# Mutating an antibody Fv against a RelE/ParE family toxin

How can one antibody fit a surface where arginines and lysines lie beside exposed nonpolar side chains and open backbone? Covering nonpolar groups is usually favorable, but polar groups need new partners to replace the water they lose. This site on a bacterial type II toxin-antitoxin RelE/ParE family toxin poses that problem.

Target sequence: MARQQIQITLGVRFFRTARGNEPVREWLNALGQIERRVIGEEIKTVQLGWPLGMPLVRKMSADLWEIRVMMPRRSARVLFTIVGDTMVLLHAFFKQSQTTPSDDLDVSVARLKALKRAI

Starting Fv: VH: EVQLVESGGGLVKPGGSLRLSCAASGFSEDYFMEHWVRQAPGKGLEWVSSIFSDDGETYYADSVKGRFTISRDNSGNSLFLQMNSLRVEDTAVYYCARSVYVRNRNGGPSLKINWGQGTLVTVSS VL: QSVLTQTPSASGTPGQRVTISCSGSRSNIGGDFVYWFQQFPGAAPQLLIYRDNKRASGVPARFSGSKSDTSASLAISGLRSEDEAHYYCAAWDNSSNSLVFGGGTKVTVL

This is the structural model for those sequences.
Amino acid sequence: MARQQIQITLGVRFFRTARGNEPVREWLNALGQIERRVIGEEIKTVQLGWPLGMPLVRKMSADLWEIRVMMPRRSARVLFTIVGDTMVLLHAFFKQSQTTPSDDLDVSVARLKALKRAI
Amino acid sequence: EVQLVESGGGLVKPGGSLRLSCAASGFSEDYFMEHWVRQAPGKGLEWVSSIFSDDGETYYADSVKGRFTISRDNSGNSLFLQMNSLRVEDTAVYYCARSVYVRNRNGGPSLKINWGQGTLVTVSS
Amino acid sequence: QSVLTQTPSASGTPGQRVTISCSGSRSNIGGDFVYWFQQFPGAAPQLLIYRDNKRASGVPARFSGSKSDTSASLAISGLRSEDEAHYYCAAWDNSSNSLVFGGGTKVTVL
């Protein structure tokens, strides 16, 4: 009898700031339809296939991961953590250089810390 | 069918330089990592360097930092390793490799790694 | 010196189970995925296991990977003569931002 492995499907939610806005939701909603669809499909790929590693997902630190999304004109990054069976989207940005954007990492770490204090 | 073919190996004196190439063909994915992995005669595998296909972000083993430079052709067809200030301990077969996730409809994506045949670098007086 | 420590050799007769160990630290095996590679003499390595316990495409079910804390294991059940090869573990090391390998295990089929 063939064993069928059903991988855990993660839920997804957006990090919410103390002011009540959801930066990644707002960022996605500001995109054109094609880019939003491509990024959304990669987020769904991670939800269905978790856990994943390089090159698709990079572990940045304990409890912090990055989805790497290549699109025709630019690359996107979506930083997330896992809480229970839920993927929490912390920060998103476009990367256009080889230099590591320390500001984007700092934002993501700060949001992760805020999330951990609230639970 | 993905093929990776290394070239550029040879004999060089300590302190010298070599440039390795890895020609890729038959792949359809735009997003991947490429790697150099070496193996000294009779020894195990040692990772040397990696590069991402999208933004060119690079990583190097401590043993080669400042001496080796990984790069890619802008067309995306070739991987290079510029090796400077070579030492006897750099003597090895150098493999290029490509790692990519391939999507499956029955589950999440699966990892595929393709390897070249290797090219020998000998650093000797 | 390899960062990950592997047993240098293992052997068995056809049909037996052989286990290869790989020991690391919290910065590599304990915090990231383990990979296993198979290498035949004169050939490039081939991916066997990724994400600790996932078989690469085409790898027979008799190969299995596992991980506990900072150690990983590869098991070969139903050992066959074609399994005679060197086996290497690898993991990303988050403290050095590098991929690290074990020293390799030579499996001999008696």
């Amino acid at each position: 009898m063939a064993r069928q492995q059903i991988q855990i499907t993660l839920g997804v939610r957006f990090f919410r700031t103390a002011r009540g806005n959801e930066p990644v939701r707002e960022w996605l909603n500001a995109l054109g339809q094609i880019e939003r669809r491509v990024i959304g499909e990669e987020i769904k790929t991670v939800q269905l296939g978790w856990p994943l590693g390089m090159p698709l997902v990079r572990k940045m630190s304990a409890d912090l991961w990055e989805i790497r999304v290549m699109m025709p004109r630019r690359s996107a990054r979506v930083l997330f953590t896992i809480v229970g069976d839920t993927m929490v989207l912390l920060h998103a940005f476009f990367k256009q250089s080889q230099t590591t954007p320390s500001d984007d990492l700092d934002v993501s770490v700060a949001r992760l810390k805020a999330l951990k204090r609230a639970i | 069918e993905v093929q990776l073919v290394e070239s550029g190996g040879g004999l060089v004196k300590p302190g010298g330089s070599l440039r390795l190439s890895c020609a890729a063909s038959g792949f359809s994915e735009d997003y991947f990592m490429e790697h150099w992995v070496r193996q000294a005669p009779g020894k195990g595998l040692e990772w040397v360097s990696s590069i991402f296909s999208d933004d060119g972000e690079t990583y190097y083993a401590d043993s080669v930092k400042g001496r080796f430079t990984i790069s890619r052709d802008n067309s995306g067809n070739s991987l290079f390793l510029q090796m400077n200030s070579l030492r006897v301990e750099d003597t090895a077969v150098y493999y290029c490799a490509r790692s990519v996730y391939v999507r499956n409809r029955n589950g999440g994506p699966s990892l595929k790694i393709n390897w070249g045949q290797g090219t020998l670098v000998t650093v000797s007086s | 010196q390899s960062v990950l420590t592997q047993t240098p050799s293992a052997s068995g007769t056809p049909g037996q189970r052989v286990t290869i160990s790989c020991s690391g630290s919290r910065s590599n095996i304990g915090g990231d995925f383990v990979y296993w590679f198979q290498q035949f003499p004169g050939a490039a390595p081939q991916l066997l296991i990724y994400r600790d316990n996932k078989r690469a495409s085409g790898v027979p079910a008799r190969f299995s990977g596992s991980k506990s804390d900072t150690s990983a294991s590869l098991a070969i059940s139903g050992l066959r003569s074609e399994d005679e090869a060197h086996y290497y573990c690898a993991a990303w090391d988050n403290s050095s931002n590098s991929l690290v390998f074990g020293g390799g295990t030579k499996v001999t089929v008696l």

All structures here, and all verdicts on whether binding rises, falls or holds, are computed rather than measured. Binder residues are labelled VH or VL, and numbering runs sequentially along each chain.

## VL R55F and VL N97S

Applied to the starting design, VL R55F and N97S are predicted to benefit binding. In CDR-L2, VL R55 has no steady partner, whereas the phenylalanine rests against target R3. An aromatic ring can lie along an arginine without repelling it, which may help here. In CDR-L3, the serine grazes target R58, where the asparagine made no lasting contact. Neither mutation can be credited alone, and both carry forward as the current lead.

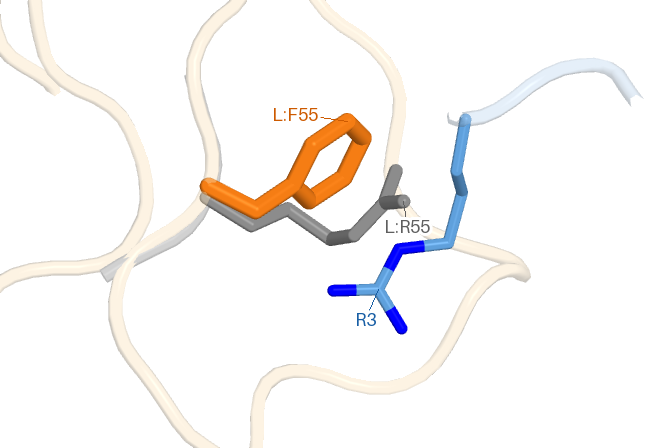
VL R55F beside target R3, with the old side chain gray, the new one orange and target residues blue. In every panel, a dashed line is a polar contact in that particular model; the description keeps to bonds found in a majority of the models.

## VH Y31L

The VH Y31L variant should bind more tightly than the current lead. The CDR-H1 tyrosine touches target P55 and M70 and hydrogen-bonds to R68 and the P55 backbone. Leucine gives up those bonds and settles against target L56, R68 and M70, while VH D54 gains a salt bridge to target R68. The smaller nonpolar side chain probably fits better and frees that arginine for a charged partner. The mutation is kept.

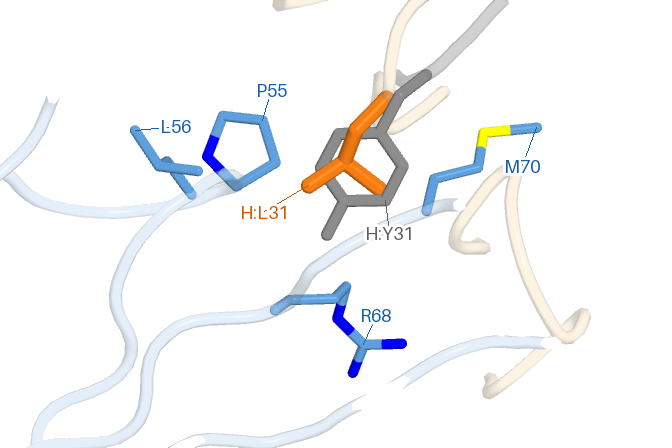
VH Y31L with target P55, L56, R68 and M70.

## VH S99G, VH R103G and VL G31Y

With VH S99G, VH R103G and VL G31Y, the modelled complex weakens greatly. In the current lead, VH S99 brushes target P55, VH R103 reaches from CDR-H3 to bond with target E42 and T45, and the VL G31 backbone hydrogen-bonds to target K59. The variant cannot be placed reliably on the target, so its contacts offer no explanation. The glycines may loosen CDR-H3, or the tyrosine may fit poorly in CDR-L1. None is kept.

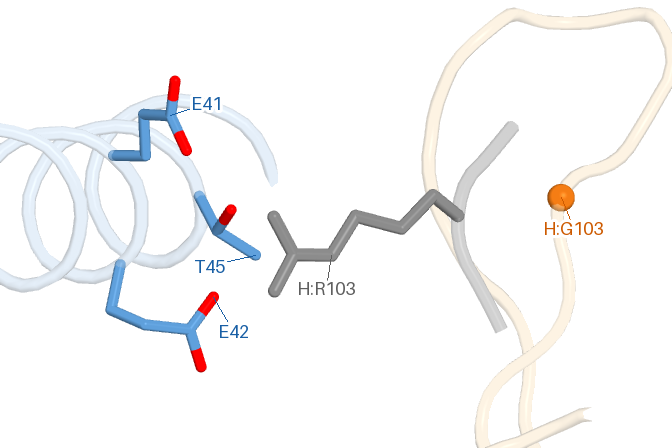
VH R103G, laid onto the earlier design's pose, with target E41, E42 and T45.

## VH E57R and VH Y59H

Built from the current lead, the variant with VH E57R and Y59H is predicted to be a far weaker binder. In CDR-H2, VH E57 forms salt bridges with target R58, R68 and K95, and VH Y59 hydrogen-bonds to target R58. The new arginine instead puts positive charge near target R58, and the histidine finds no stable partner. Trading attraction for repulsion is a likely cause, though the histidine may contribute. The current lead stands.

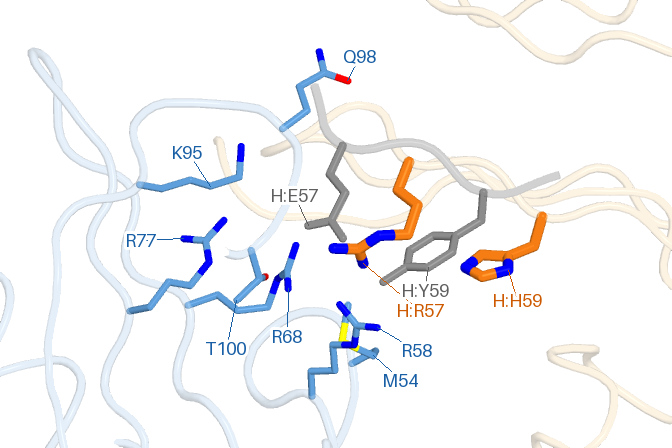
VH E57R and Y59H with target residues including R58, R68, R77 and K95.

## VH L31D and VL N53R

Together, VH L31D and VL N53R are predicted to be highly detrimental to binding. Of the leucine's target partners, aspartate retains M70 but loses L56 and R68, and it sits near the similarly charged target E42. In CDR-L2, the arginine merely exchanges a faint contact with target Q5 for one with Q4. A charge in place of a well-fitted nonpolar group seems the likelier problem. Both mutations are dropped.

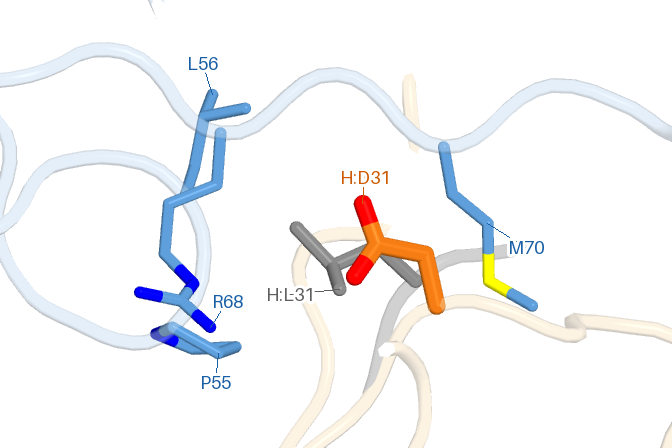
VH L31D with target P55, L56, R68 and M70.

## VH D55N, VH Y101F and VL D32S

The variant with VH D55N, VH Y101F and VL D32S should bind much less tightly than the current lead. VH D55 forms salt bridges with target R68, R77 and K95, which neutral asparagine only skims. VH F101 retains the tyrosine's contact with target L52, P55 and L56 but loses its hydrogen bond to the G53 backbone. VL S32 loses the aspartate's light touch on target K59, and the binding pose moves. Lost charge pairing plausibly accounts for much of this, although the effects cannot be separated. The current lead is unchanged.

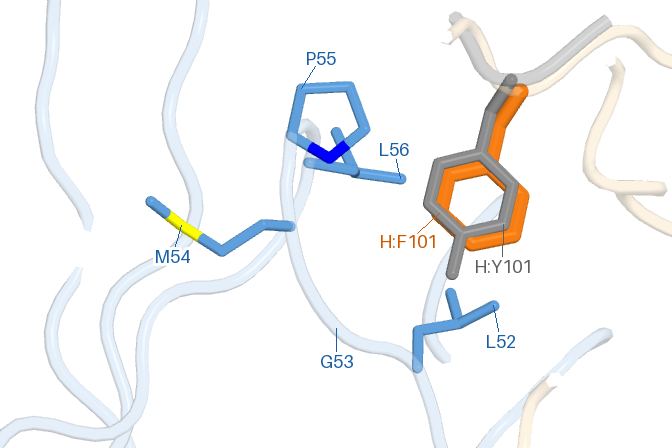
VH Y101F beside the target loop from L52 to L56.

## VH S53H, VH L111R and VL F55S

Owing to VH S53H, VH L111R and VL F55S, the complex is expected to weaken. Both VH positions previously made only glancing contacts. Now the histidine leans on target M70, and the arginine hydrogen-bonds to the target M54 backbone. However, target R3 loses both the VL F55 ring and a hydrogen bond to the VL V59 backbone. Those losses may outweigh the gains, or the bulkier VH residues may carry their own costs. The variant is set aside.

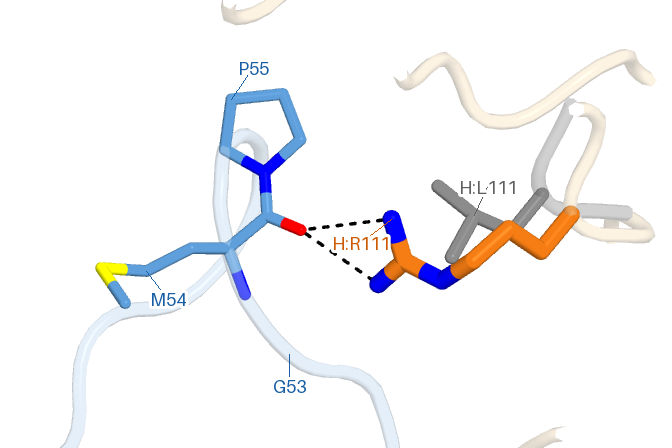
VH L111R with target G53, M54 and P55.

## VH P109L, VL G31R and VL S96G

Adding VH P109L, VL G31R and VL S96G to the current lead gives a stronger predicted binder. In CDR-H3, leucine keeps the proline's contacts with target T45 and L52, though not G49. VL R31 preserves the backbone hydrogen bond to target K59 and now also lies against target K59 and S61.

VL G96 makes only faint contacts where serine had no steady ones, but neighboring VL S95 gains hydrogen bonds to target R58 and M60. Glycine's flexibility may let CDR-L3 approach this strand. All three mutations enter the current lead and share the credit.

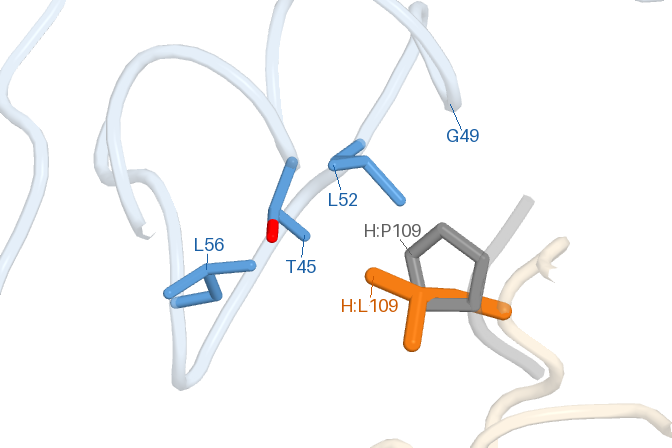
VH P109L with target T45, G49, L52 and L56.

## VH E57K and VL F55R

Applied to this binder, VH E57K and VL F55R are predicted to harm binding. Lysine forfeits the glutamate's salt bridges to target R58, R68, R77 and K95, while restoring VL R55 removes the ring from target R3. Either loss could matter, but the result agrees with VH E57R in suggesting that this basic patch prefers an acid. Neither mutation is kept.

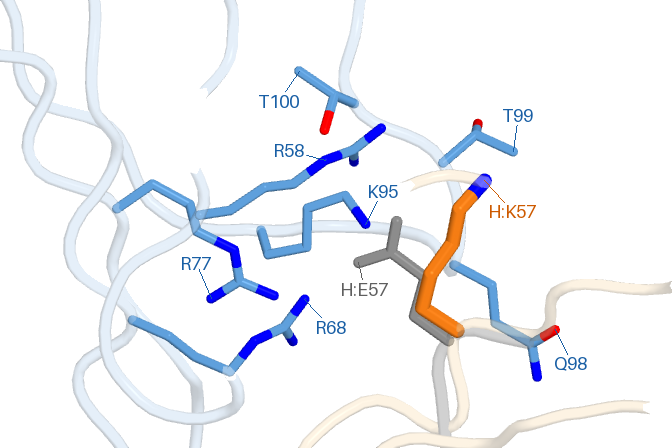
VH E57K with target residues including R58, R68, R77, K95 and Q98.

## VH Y101N

The VH Y101N variant should bind about as well as the current lead. Tyrosine covers target L52, G53, P55 and L56 and hydrogen-bonds to the G53 backbone. Asparagine instead bonds to the backbone of target M54 and L56, which may compensate for the missing ring. The contact between VL F55 and target R3 also disappears, so it seems dispensable in this setting. The current lead retains tyrosine.

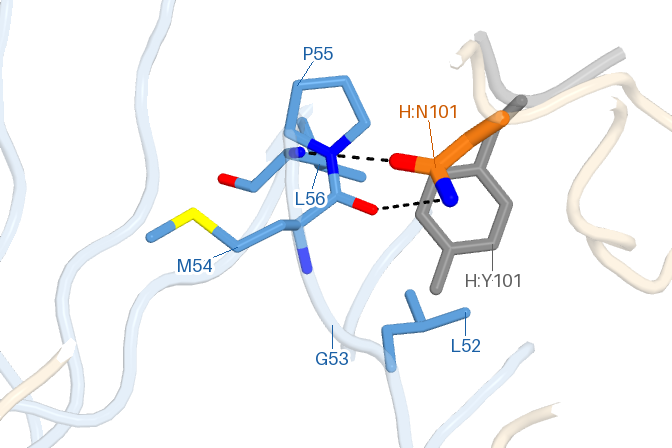
VH Y101N beside the target loop from L52 to L56.

## VH F52P, VH L111G and VL F55G

With VH F52P, VH L111G and VL F55G, the computed complex weakens sharply. VH F52 lies against target M54, P55 and R68, whereas proline reaches only M54. The glycines remove VH L111's slight contact with target M54 and P55 and VL F55's contact with target R3. VH D54 also loses its hydrogen bond to target S75, so proline may be distorting CDR-H2, though no single cause is isolated. These mutations are discarded.

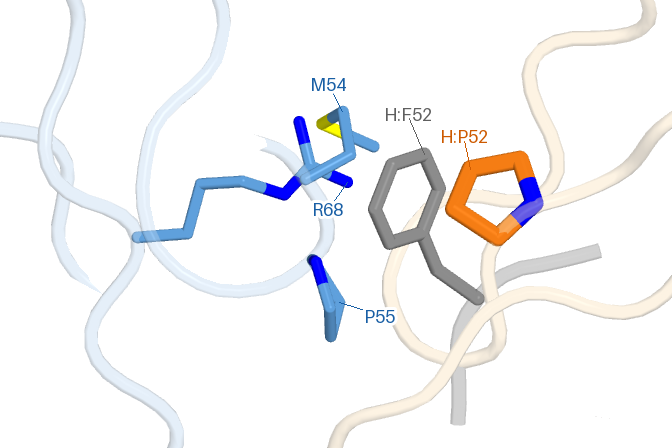
VH F52P with target M54, P55 and R68.

## VL R51D

Built from the current lead, the VL R51D variant is predicted to be neither stronger nor weaker. The CDR-L2 arginine touches target P51 and hydrogen-bonds to its backbone. Aspartate hardly reaches that loop, but VL K54 now bonds to the same residue's backbone, perhaps cushioning the charge reversal. The current lead keeps arginine.

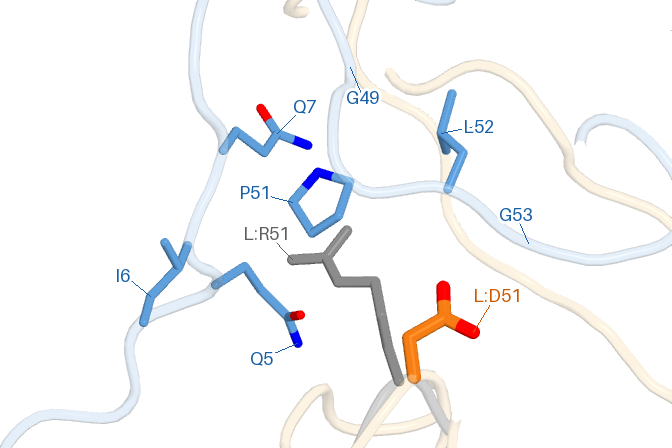
VL R51D with target residues including G49, P51, L52 and G53.

## VH Y59Q and VL F33Y

Together, VH Y59Q and VL F33Y are predicted to be neutral for binding. Glutamine loses the hydrogen bond from VH Y59 to target R58. In CDR-L1, the new tyrosine retains the phenylalanine's contact with target L52 and G53 but not P51, while VL R51 gains contact with target L52. The losses appear to be minor or offset. The current lead stands.

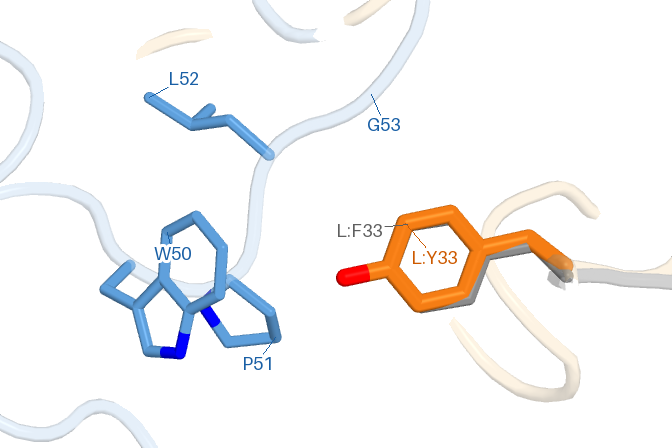
VL F33Y with target W50, P51, L52 and G53.

## VH E29D and VH F32L

The variant with VH E29D and F32L should bind about as tightly as the current lead. Before and after, these CDR-H1 positions only graze target M70 and P55, respectively. Each mutation preserves its residue's acidic or nonpolar character, which may explain the tolerance even though VH D55 loses its salt bridge to target K95. Neither is adopted.

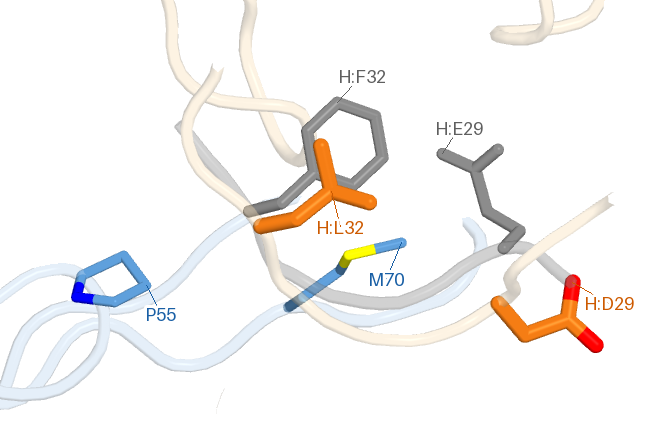
VH E29D and F32L with target P55 and M70.

## VH D54R

Owing to VH D54R, the complex is predicted to weaken greatly. This CDR-H2 aspartate forms salt bridges with target R68 and R77 and hydrogen-bonds to S75. Arginine makes only marginal contact with target M70, M71 and P72, and VH D55 and E57 both lose their bridges to target K95. This mutation acts alone, making it the clearest evidence that the patch favors a small acid here over a large base. It is not kept.

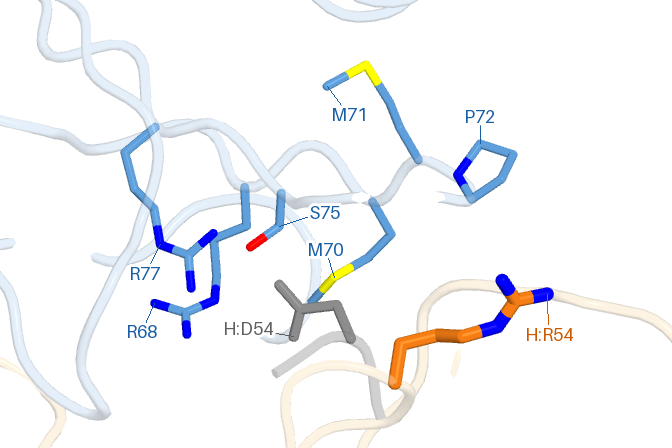
VH D54R with target R68, M70, M71, P72, S75 and R77.

## The resulting design and what the target asks for

The best design overall carries VH Y31L and P109L with VL G31R, R55F, S96G and N97S. It is predicted to bind far better than the start, and its interface is modelled with confidence.

Final Fv: VH: EVQLVESGGGLVKPGGSLRLSCAASGFSEDLFMEHWVRQAPGKGLEWVSSIFSDDGETYYADSVKGRFTISRDNSGNSLFLQMNSLRVEDTAVYYCARSVYVRNRNGGLSLKINWGQGTLVTVSS VL: QSVLTQTPSASGTPGQRVTISCSGSRSNIGRDFVYWFQQFPGAAPQLLIYRDNKFASGVPARFSGSKSDTSASLAISGLRSEDEAHYYCAAWDNSGSSLVFGGGTKVTVL

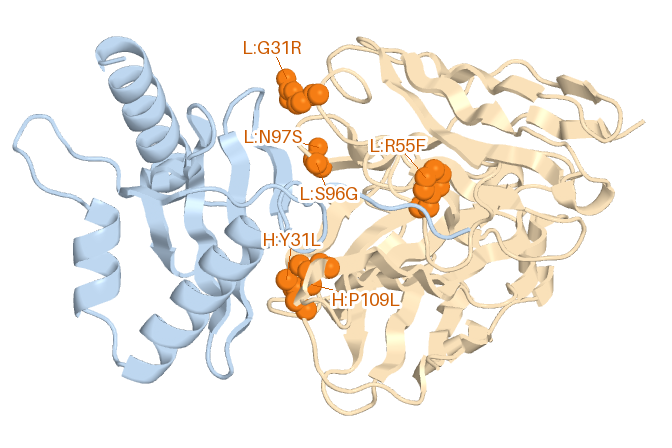
The final complex, with the target pale blue, the binder pale orange and side chains that differ from the start as orange spheres.

The predictions favor an acidic CDR-H2, with VH D54, D55 and E57 facing the patch formed by target R58, R68, R77 and K95. Beside it, they favor leucine at VH 31 over tyrosine or aspartate. The best model covers the target's P51 to L56 loop with largely nonpolar side chains, including VH M33, F52 and L109 and VL F33 and W92. An aromatic ring at VL 55, arginine at VL 31 and glycine at VL 96 accompany predicted gains, though only in combinations.

There is room for variation at VH 29, 32 and 59 and VL 33 and 51, and at VH 101, where tyrosine and asparagine both reach target backbone. The predictions argue against neutralizing or reversing the CDR-H2 acids and, more tentatively, against placing an acid at VH 31 or replacing large interface residues such as VH F52 and R103 with proline or glycine.